User: The target is the RNA-binding protein KhpA: MRDLTELVHYIAASMVDDPSQVRVSVRRGPETTYLIHVAPGEEGRVIGRQGRIIQAIRTVARTVAEPRSRVQVDVAAPKKAA

The starting nanobody is: EVQLVESGGGVVQPGGSLRLSCAASGSIEWLPVTAWYRQAPGKQRELVALILSNGFTISADSVKGRFTISRVNAKDTVYLQMNSLRPEDTALYYCYMFDLKSQEFKAYWGQGTLVTVSS

Co-folded model of the target and the binder:
């Protein structure tokens, strides 16, 4: 199985102001989900207007993934500030 | 707008080597995801190898140990060194690059270079 973590991380980190807080977690299941975490308030930079950026990331990930693999890419919901 | 031109394809015997080149019409420093794909007759296009601008690579299992992708930013060129070629490597090979400079997040494809491996 191809691991797309570094690909997804690289693209997401290119979209935000604080790339040091970008993290990608992987959840295995019927589909492999790459979950993008960013600094609070930067989620929109990875989603883009009308979802344009996150959809481009999904397209790249699926192009790079093995043909029969099912891959999802999502942006983590903001955590509540302490 | 970036144009990609592949070269280096040809006819070679099994066990032979070829080096493919993909020249970009502009700087590839802003194209951090670069790759080679191939499509054999009657099959879907598949990834051969990918290289990120930070040096990370992904290769298809079928080519690991035989093919090496590299990029040279000073030449705006991505290469695929193909060794120990097999008949199943026969395909049209396409160059692929992502543009992160534009806010459109655009992918570019070349027109392809044909590799034929036959005895």
């Amino acid at each position: 199985m191809r691991d797309l973590t570094e690909l997804v991380h690289y693209i997401a980190a290119s979209m935000v102001d604080d790339p040091s807080q970008v993290r990608v977690s992987v959840r295995r299941g019927p589909e492999t989900t790459y979950l993008i975490h960013v600094a609070p308030g930067e989620e929109g930079r990875v989603i883009g207007r009308q979802g344009r950026i996150i959809q481009a990331i999904r397209t790249v990930a699926r192009t790079v993934a093995e043909p029969r693999s099912r891959v999802q890419v999502d942006v983590a919901a903001p955590k509540k500030a302490a | 707008e970036v144009q990609l031109v592949e070269s280096g394809g040809g006819v070679v015997q099994p066990g032979g080597s070829l080096r493919l080149s993909c020249a970009a019409s502009g700087s590839i420093e802003w194209l951090p995801v670069t790759a080679w794909y191939r499509q054999a007759p009657g099959k879907q296009r598949e990834l051969v190898a990918l290289i990120l601008s930070n040096g990370f690579t992904i290769s298809a299992d079928s080519v690991k140990g035989r093919f090496t992708i590299s990029r040279v930013n000073a030449k705006d060129t991505v290469y695929l060194q193909m060794n120990s070629l097999r008949p199943e490597d026969t395909a049209l090979y396409y160059c692929y690059m992502f543009d992160l400079k534009s806010q459109e997040f655009k992918a570019y494809w070349g027109q392809g270079t044909l590799v034929t491996v036959s005895s």

How does it sit?

Advisor: It lies against KhpA's helices. Numbering sequentially along each chain, binder Pro32 in CDR1 and Leu52, Ser53 and Asn54 in CDR2 surround target Tyr10. In CDR3, Phe98 meets target Val60, while Phe105 meets target Met15 and Ala56. All structures and binding outcomes here are computed predictions, not measurements.

User: Does L52H/I58W/E104T/F105Y hurt binding?

Advisor: Yes, predicted binding suffers greatly, and no reliable pose emerges. Binder Leu52 normally touches target Leu7 and Tyr10. Polar histidine may suit that patch poorly, though the accompanying mutations could also be responsible.

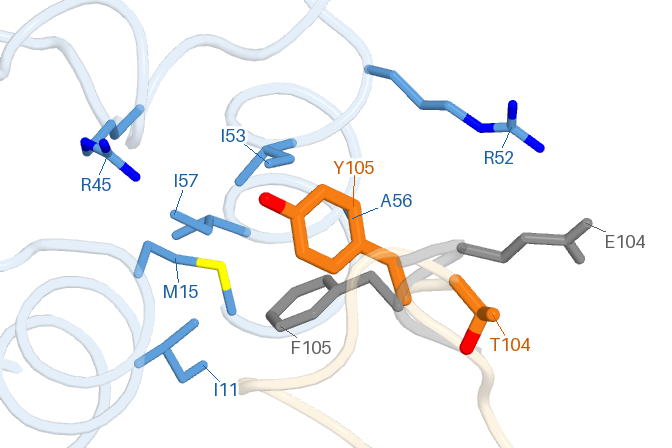
F105Y and E104T overlaid on the earlier pose near target Met15 and Arg52, with old side chains gray, new ones orange and target residues blue. Each close-up shows one of several predicted models, with close polar atoms joined by dashes; the description keeps to bonds found in a majority of the models.

User: Does S53T/F56V/F105N leave binding better or worse?

Advisor: Far worse in the model, with no dependable placement. Small, polar asparagine probably cannot replace binder Phe105's ring against target Met15 and Ala56, while valine offers target Glu6 less surface.

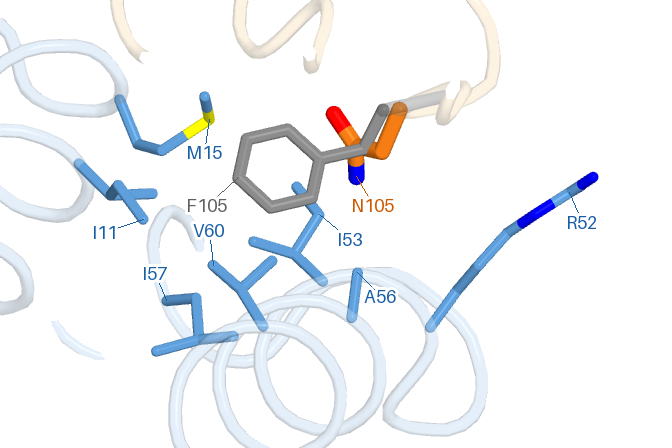
F105N overlaid on the earlier pose near target Met15 and Ala56.

User: What happens with V33F/N54I/Y96I/L100Y?

Advisor: Predicted binding gets much weaker, and the pose is uncertain. Binder Val33 and Leu100 start against target Leu7 and Tyr10 respectively, so aromatic replacements may crowd that helix.

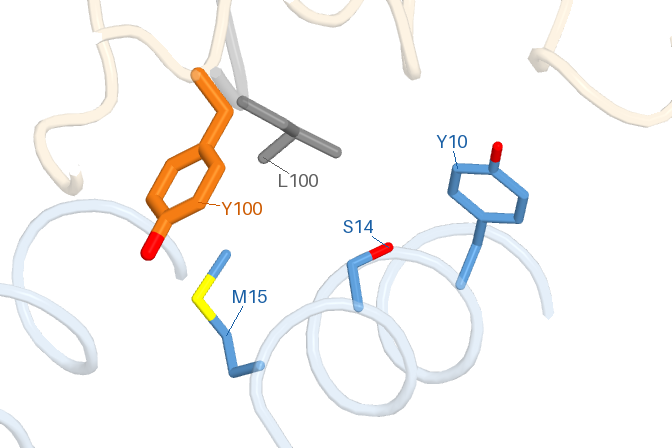
L100Y overlaid on the earlier pose near target Tyr10 and Met15.

User: Does F56Y/E104G/A107Q favor or disfavor binding?

Advisor: It strongly favors predicted binding, and this variant becomes the working design. Binder Tyr56 retains contact with target Glu6. In CDR3, Gly104 gives up a marginal contact with target Arg52, and Gln107 grazes target Thr59 and Thr63. Binder Leu100 gains target Met15, Phe105 trades that methionine for target Thr59, and binder Val33 loosens from target Leu7. Glycine may let the loop resettle, but no mutation is tested alone.

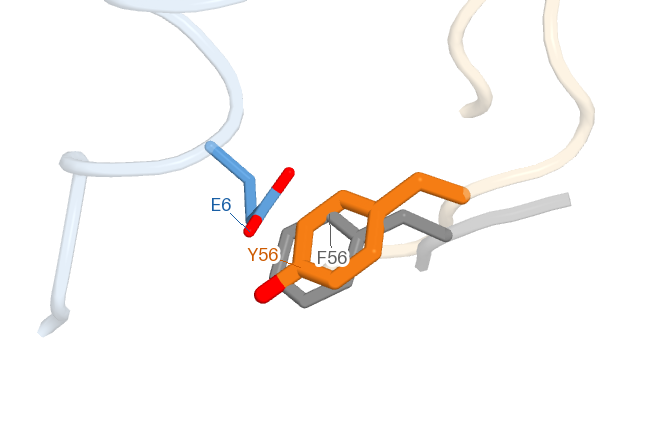
F56Y beside target Glu6.

User: Does L50I/N54D/L100Q/F105Y hurt the working design?

Advisor: Yes, modelled binding drops sharply, leaving no trustworthy pose. Binder Leu100 and Phe105 cover target Met15, Ala56 and Thr59, a largely nonpolar surface that probably disfavors these more polar replacements.

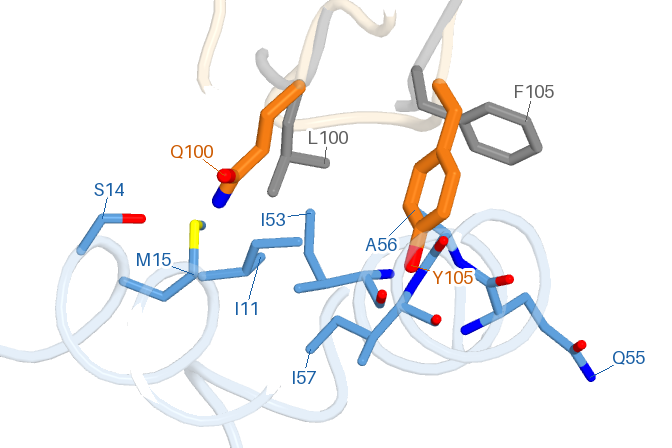
L100Q and F105Y overlaid on the earlier pose near target Met15 and Ala56.

User: Is binding better or worse with P32G/L50M/S53N/F105H?

Advisor: Much worse, as predicted. Binder Gly32 only skims target Tyr10, and His105 keeps target Ala56 but loses Thr59. Binder Asn53 preserves the hydrogen bond to target Tyr10, and new contacts form elsewhere, but these apparently cannot compensate.

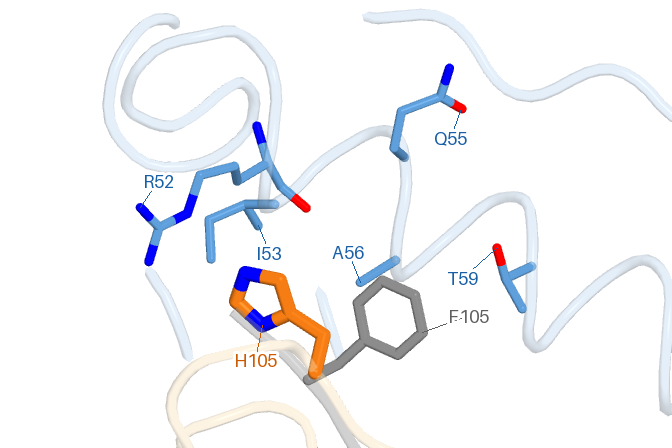
F105H near target Ala56 and Thr59.

User: What happens if we choose L50M/N54S/F98M?

Advisor: Expected binding weakens greatly, without a convincing pose. Binder Phe98 rests against target Ala56 and Val60, and binder Leu50 against target Val64. Flexible methionines may fill these spaces less well despite being hydrophobic.

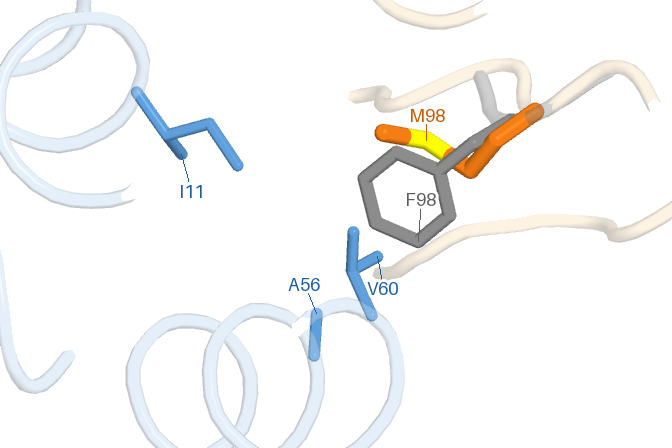
F98M near target Ile11, Ala56 and Val60.

User: Comment on whether S53L/L100I/K101R/S102M favors binding.

Advisor: It favors predicted binding and is carried forward as the working design. Where binder Leu100 met target Met15, Ile100 reaches target Ile11, Met15, Ile53 and Ala56. Binder Leu53 stays against target Tyr10 without serine's hydrogen bond, and binder positions 101 and 102 still only brush target Ile53. Fuller hydrophobic packing is a plausible explanation, though isoleucine's contribution is not isolated.

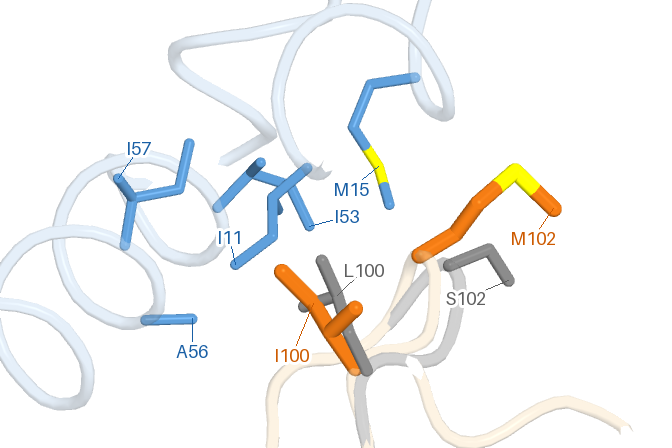
L100I and S102M near target Ile11, Met15, Ile53 and Ala56.

User: Does E29G/P32L/T57I hurt binding?

Advisor: Yes, it lowers predicted binding. Binder Leu32 keeps target Tyr10 and adds Ile11, which binder Ile100 loses, suggesting competition for space. Binder positions 29 and 57 make no lasting target contact before or after.

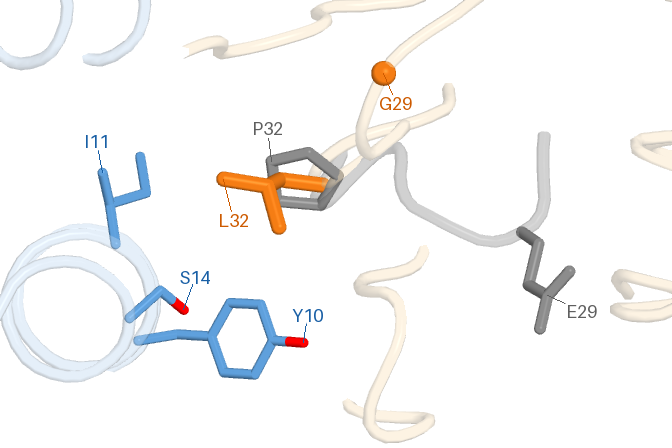
P32L and E29G with target Tyr10, Ile11 and Ser14.

User: Is P32V/Y56S/I58V better or worse than the working design?

Advisor: Far worse, by prediction. Both valines keep their positions' partners, and binder Ser56 hydrogen-bonds to target Glu6 in place of ring packing. Binder Trp30 gains target Ile11, Ser14 and Met15, while binder Ile100 loses target Ile53. Added contacts need not mean a better fit.

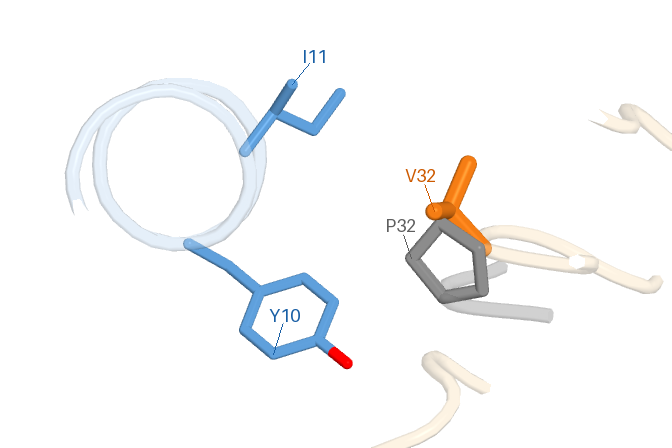
P32V beside target Tyr10 and Ile11.

User: What does P32V/N54V/R101S do to binding?

Advisor: Computed binding gets much weaker. Both valines still touch target Tyr10, but again binder Trp30 moves against that helix and binder Ile100 loses target Ile53. Proline may help hold CDR1 in shape, although these contacts hardly explain so large a drop.

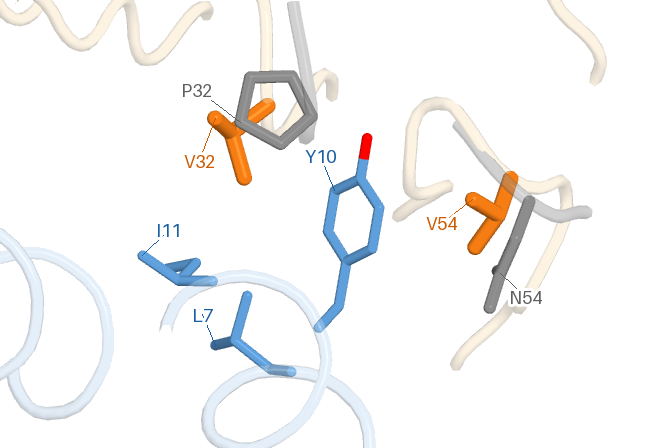
P32V and N54V near target Leu7, Tyr10 and Ile11.

User: Does P32V/V33I/N54F/R101K favor or disfavor binding?

Advisor: It strongly disfavors modelled binding, and the placement is unresolved. Binder Pro32 and Asn54 both flank target Tyr10, so removing proline's constraint while adding a bulky ring may disrupt that enclosure.

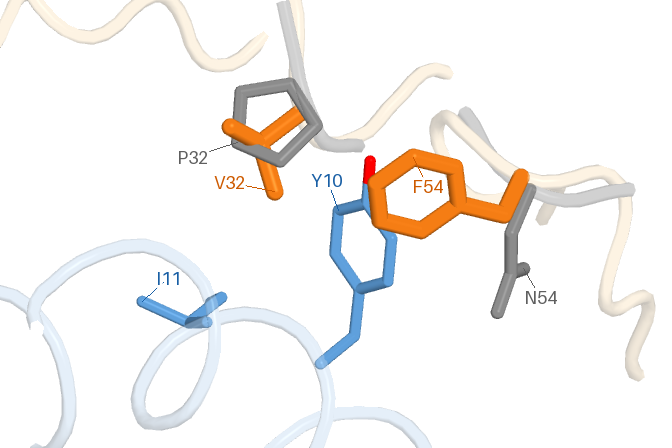
N54F and P32V overlaid on the earlier pose near target Tyr10 and Ile11.

User: Is Y96W/F98W/F105Y harmful to binding?

Advisor: Yes, severely so in the prediction, and the pose changes. Binder position 98 leaves target Ala56 and Val60 for Glu6 and Leu7, while binder position 105 moves to target Arg2. The enlarged CDR3 side chains probably do not fit the earlier arrangement.

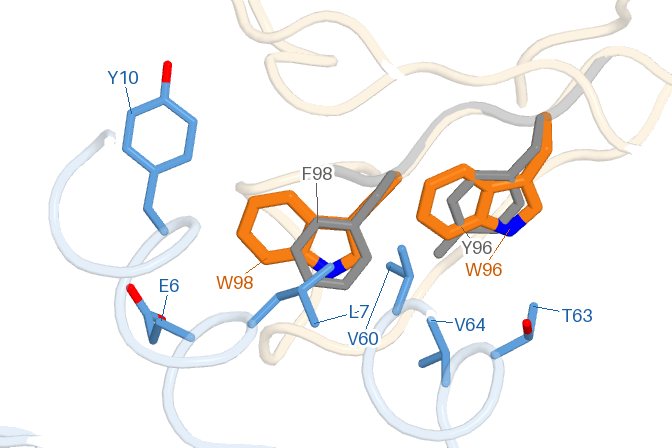
F98W and Y96W near target Leu7 and Val60, with the old binder overlaid on the new pose.

User: Does N54R/Y56H/Y96G leave binding better or worse?

Advisor: Far worse as modelled, with no credible pose. Glycine removes the ring that binder Tyr96 rests on target Thr63, and the CDR2 mutations may disturb contacts with target Tyr10 and Glu6.

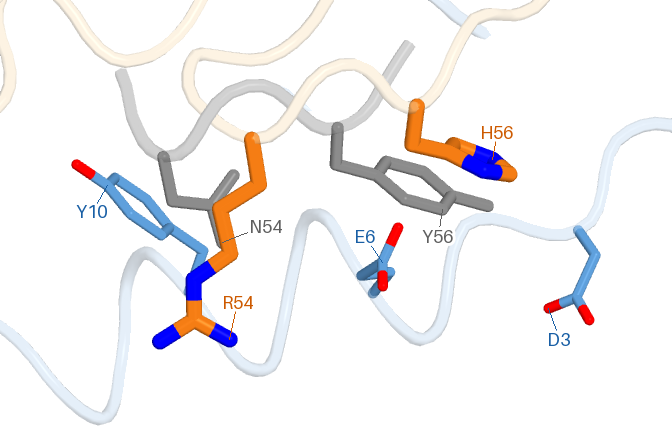
Y56H and N54R near target Asp3, Glu6 and Tyr10.

User: What happens with L53G/F98L/I100K/F105L?

Advisor: Predicted binding falls steeply, and no arrangement is reliable. Lysine would bring charge into binder Ile100's hydrophobic patch, while the leucines would offer less surface around target Ala56.

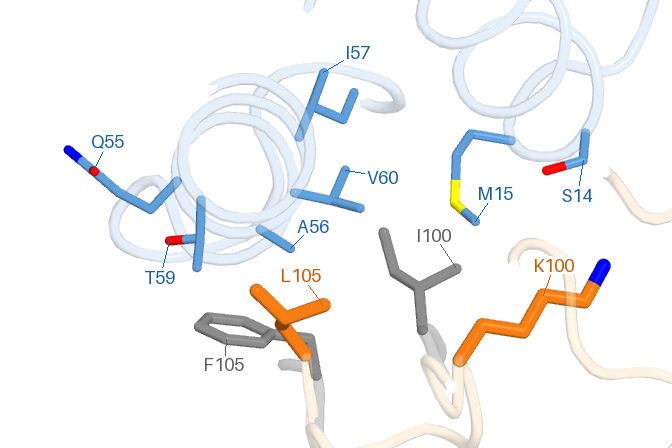
F105L and I100K overlaid on the earlier pose near target Met15, Ala56 and Thr59.

User: Comment on whether V33T/I58V/Y96K favors binding.

Advisor: It heavily disfavors computed binding, leaving the pose in doubt. The variant shortens binder Ile58 beside target Arg2 and adds polarity near target Leu7 and Thr63, possibly eroding nonpolar packing.

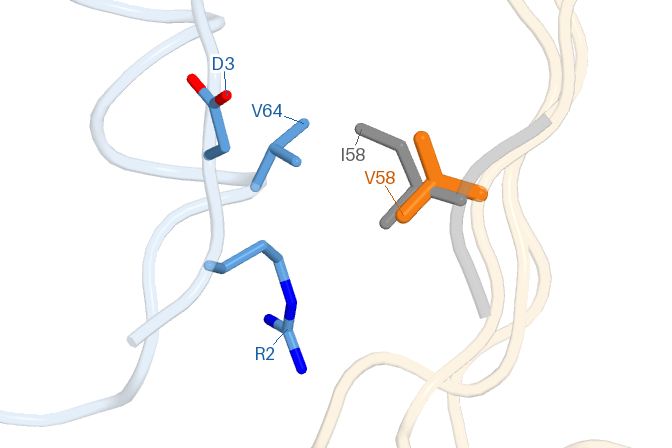
I58V overlaid on the earlier pose near target Arg2, Asp3 and Val64.

User: Does L52V/Y96N/F98Y/I100Y hurt binding?

Advisor: Yes, predicted binding is far poorer, with no secure placement. Tyrosines add bulk and hydroxyls where binder Phe98 and Ile100 meet nonpolar target residues, which may cause crowding or bury unpaired polar groups.

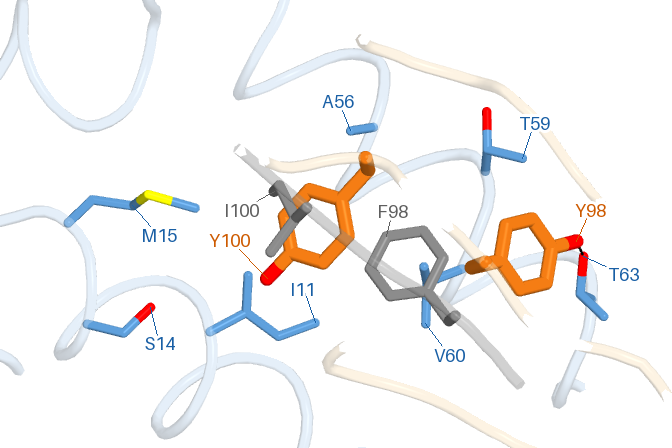
I100Y and F98Y near target Ile11, Met15, Ala56 and Val60.

User: Which design is best overall, and what does this target want?

Advisor: The best predicted binder, far ahead of the start and confidently placed, carries S53L/F56Y/L100I/K101R/S102M/E104G/A107Q: EVQLVESGGGVVQPGGSLRLSCAASGSIEWLPVTAWYRQAPGKQRELVALILLNGYTISADSVKGRFTISRVNAKDTVYLQMNSLRPEDTALYYCYMFDIRMQGFKQYWGQGTLVTVSS

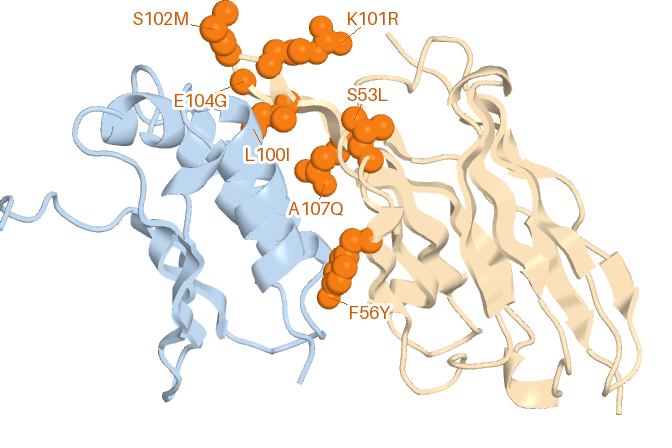
The final complex, with the target pale blue, the binder pale orange and mutated side chains as orange spheres.

The predictions favor a closely fitted hydrophobic CDR3: branched Ile100 against target Ile11, Met15, Ile53 and Ala56, with binder Phe98 and Phe105 covering target Ala56, Thr59 and Val60. They also favor surrounding target Tyr10 with the binder's rigid Pro32, aliphatic Leu52 and Leu53, and compact Asn54.

Around this core, binder Tyr56 and Tyr96 lay rings against target Glu6 and Thr63, and binder Leu47, Ile58 and Leu50 offer nonpolar surface to target Arg2 and Val64. Binder Gln107 hydrogen-bonds to target Thr63, and framework Tyr37 to that residue's backbone.

Variants that replace binder Pro32, resize the CDR3 rings or bring polarity into the core are all predicted to fare worse. These look like changes to avoid, though each comes with other mutations, so the individual preferences remain inferences.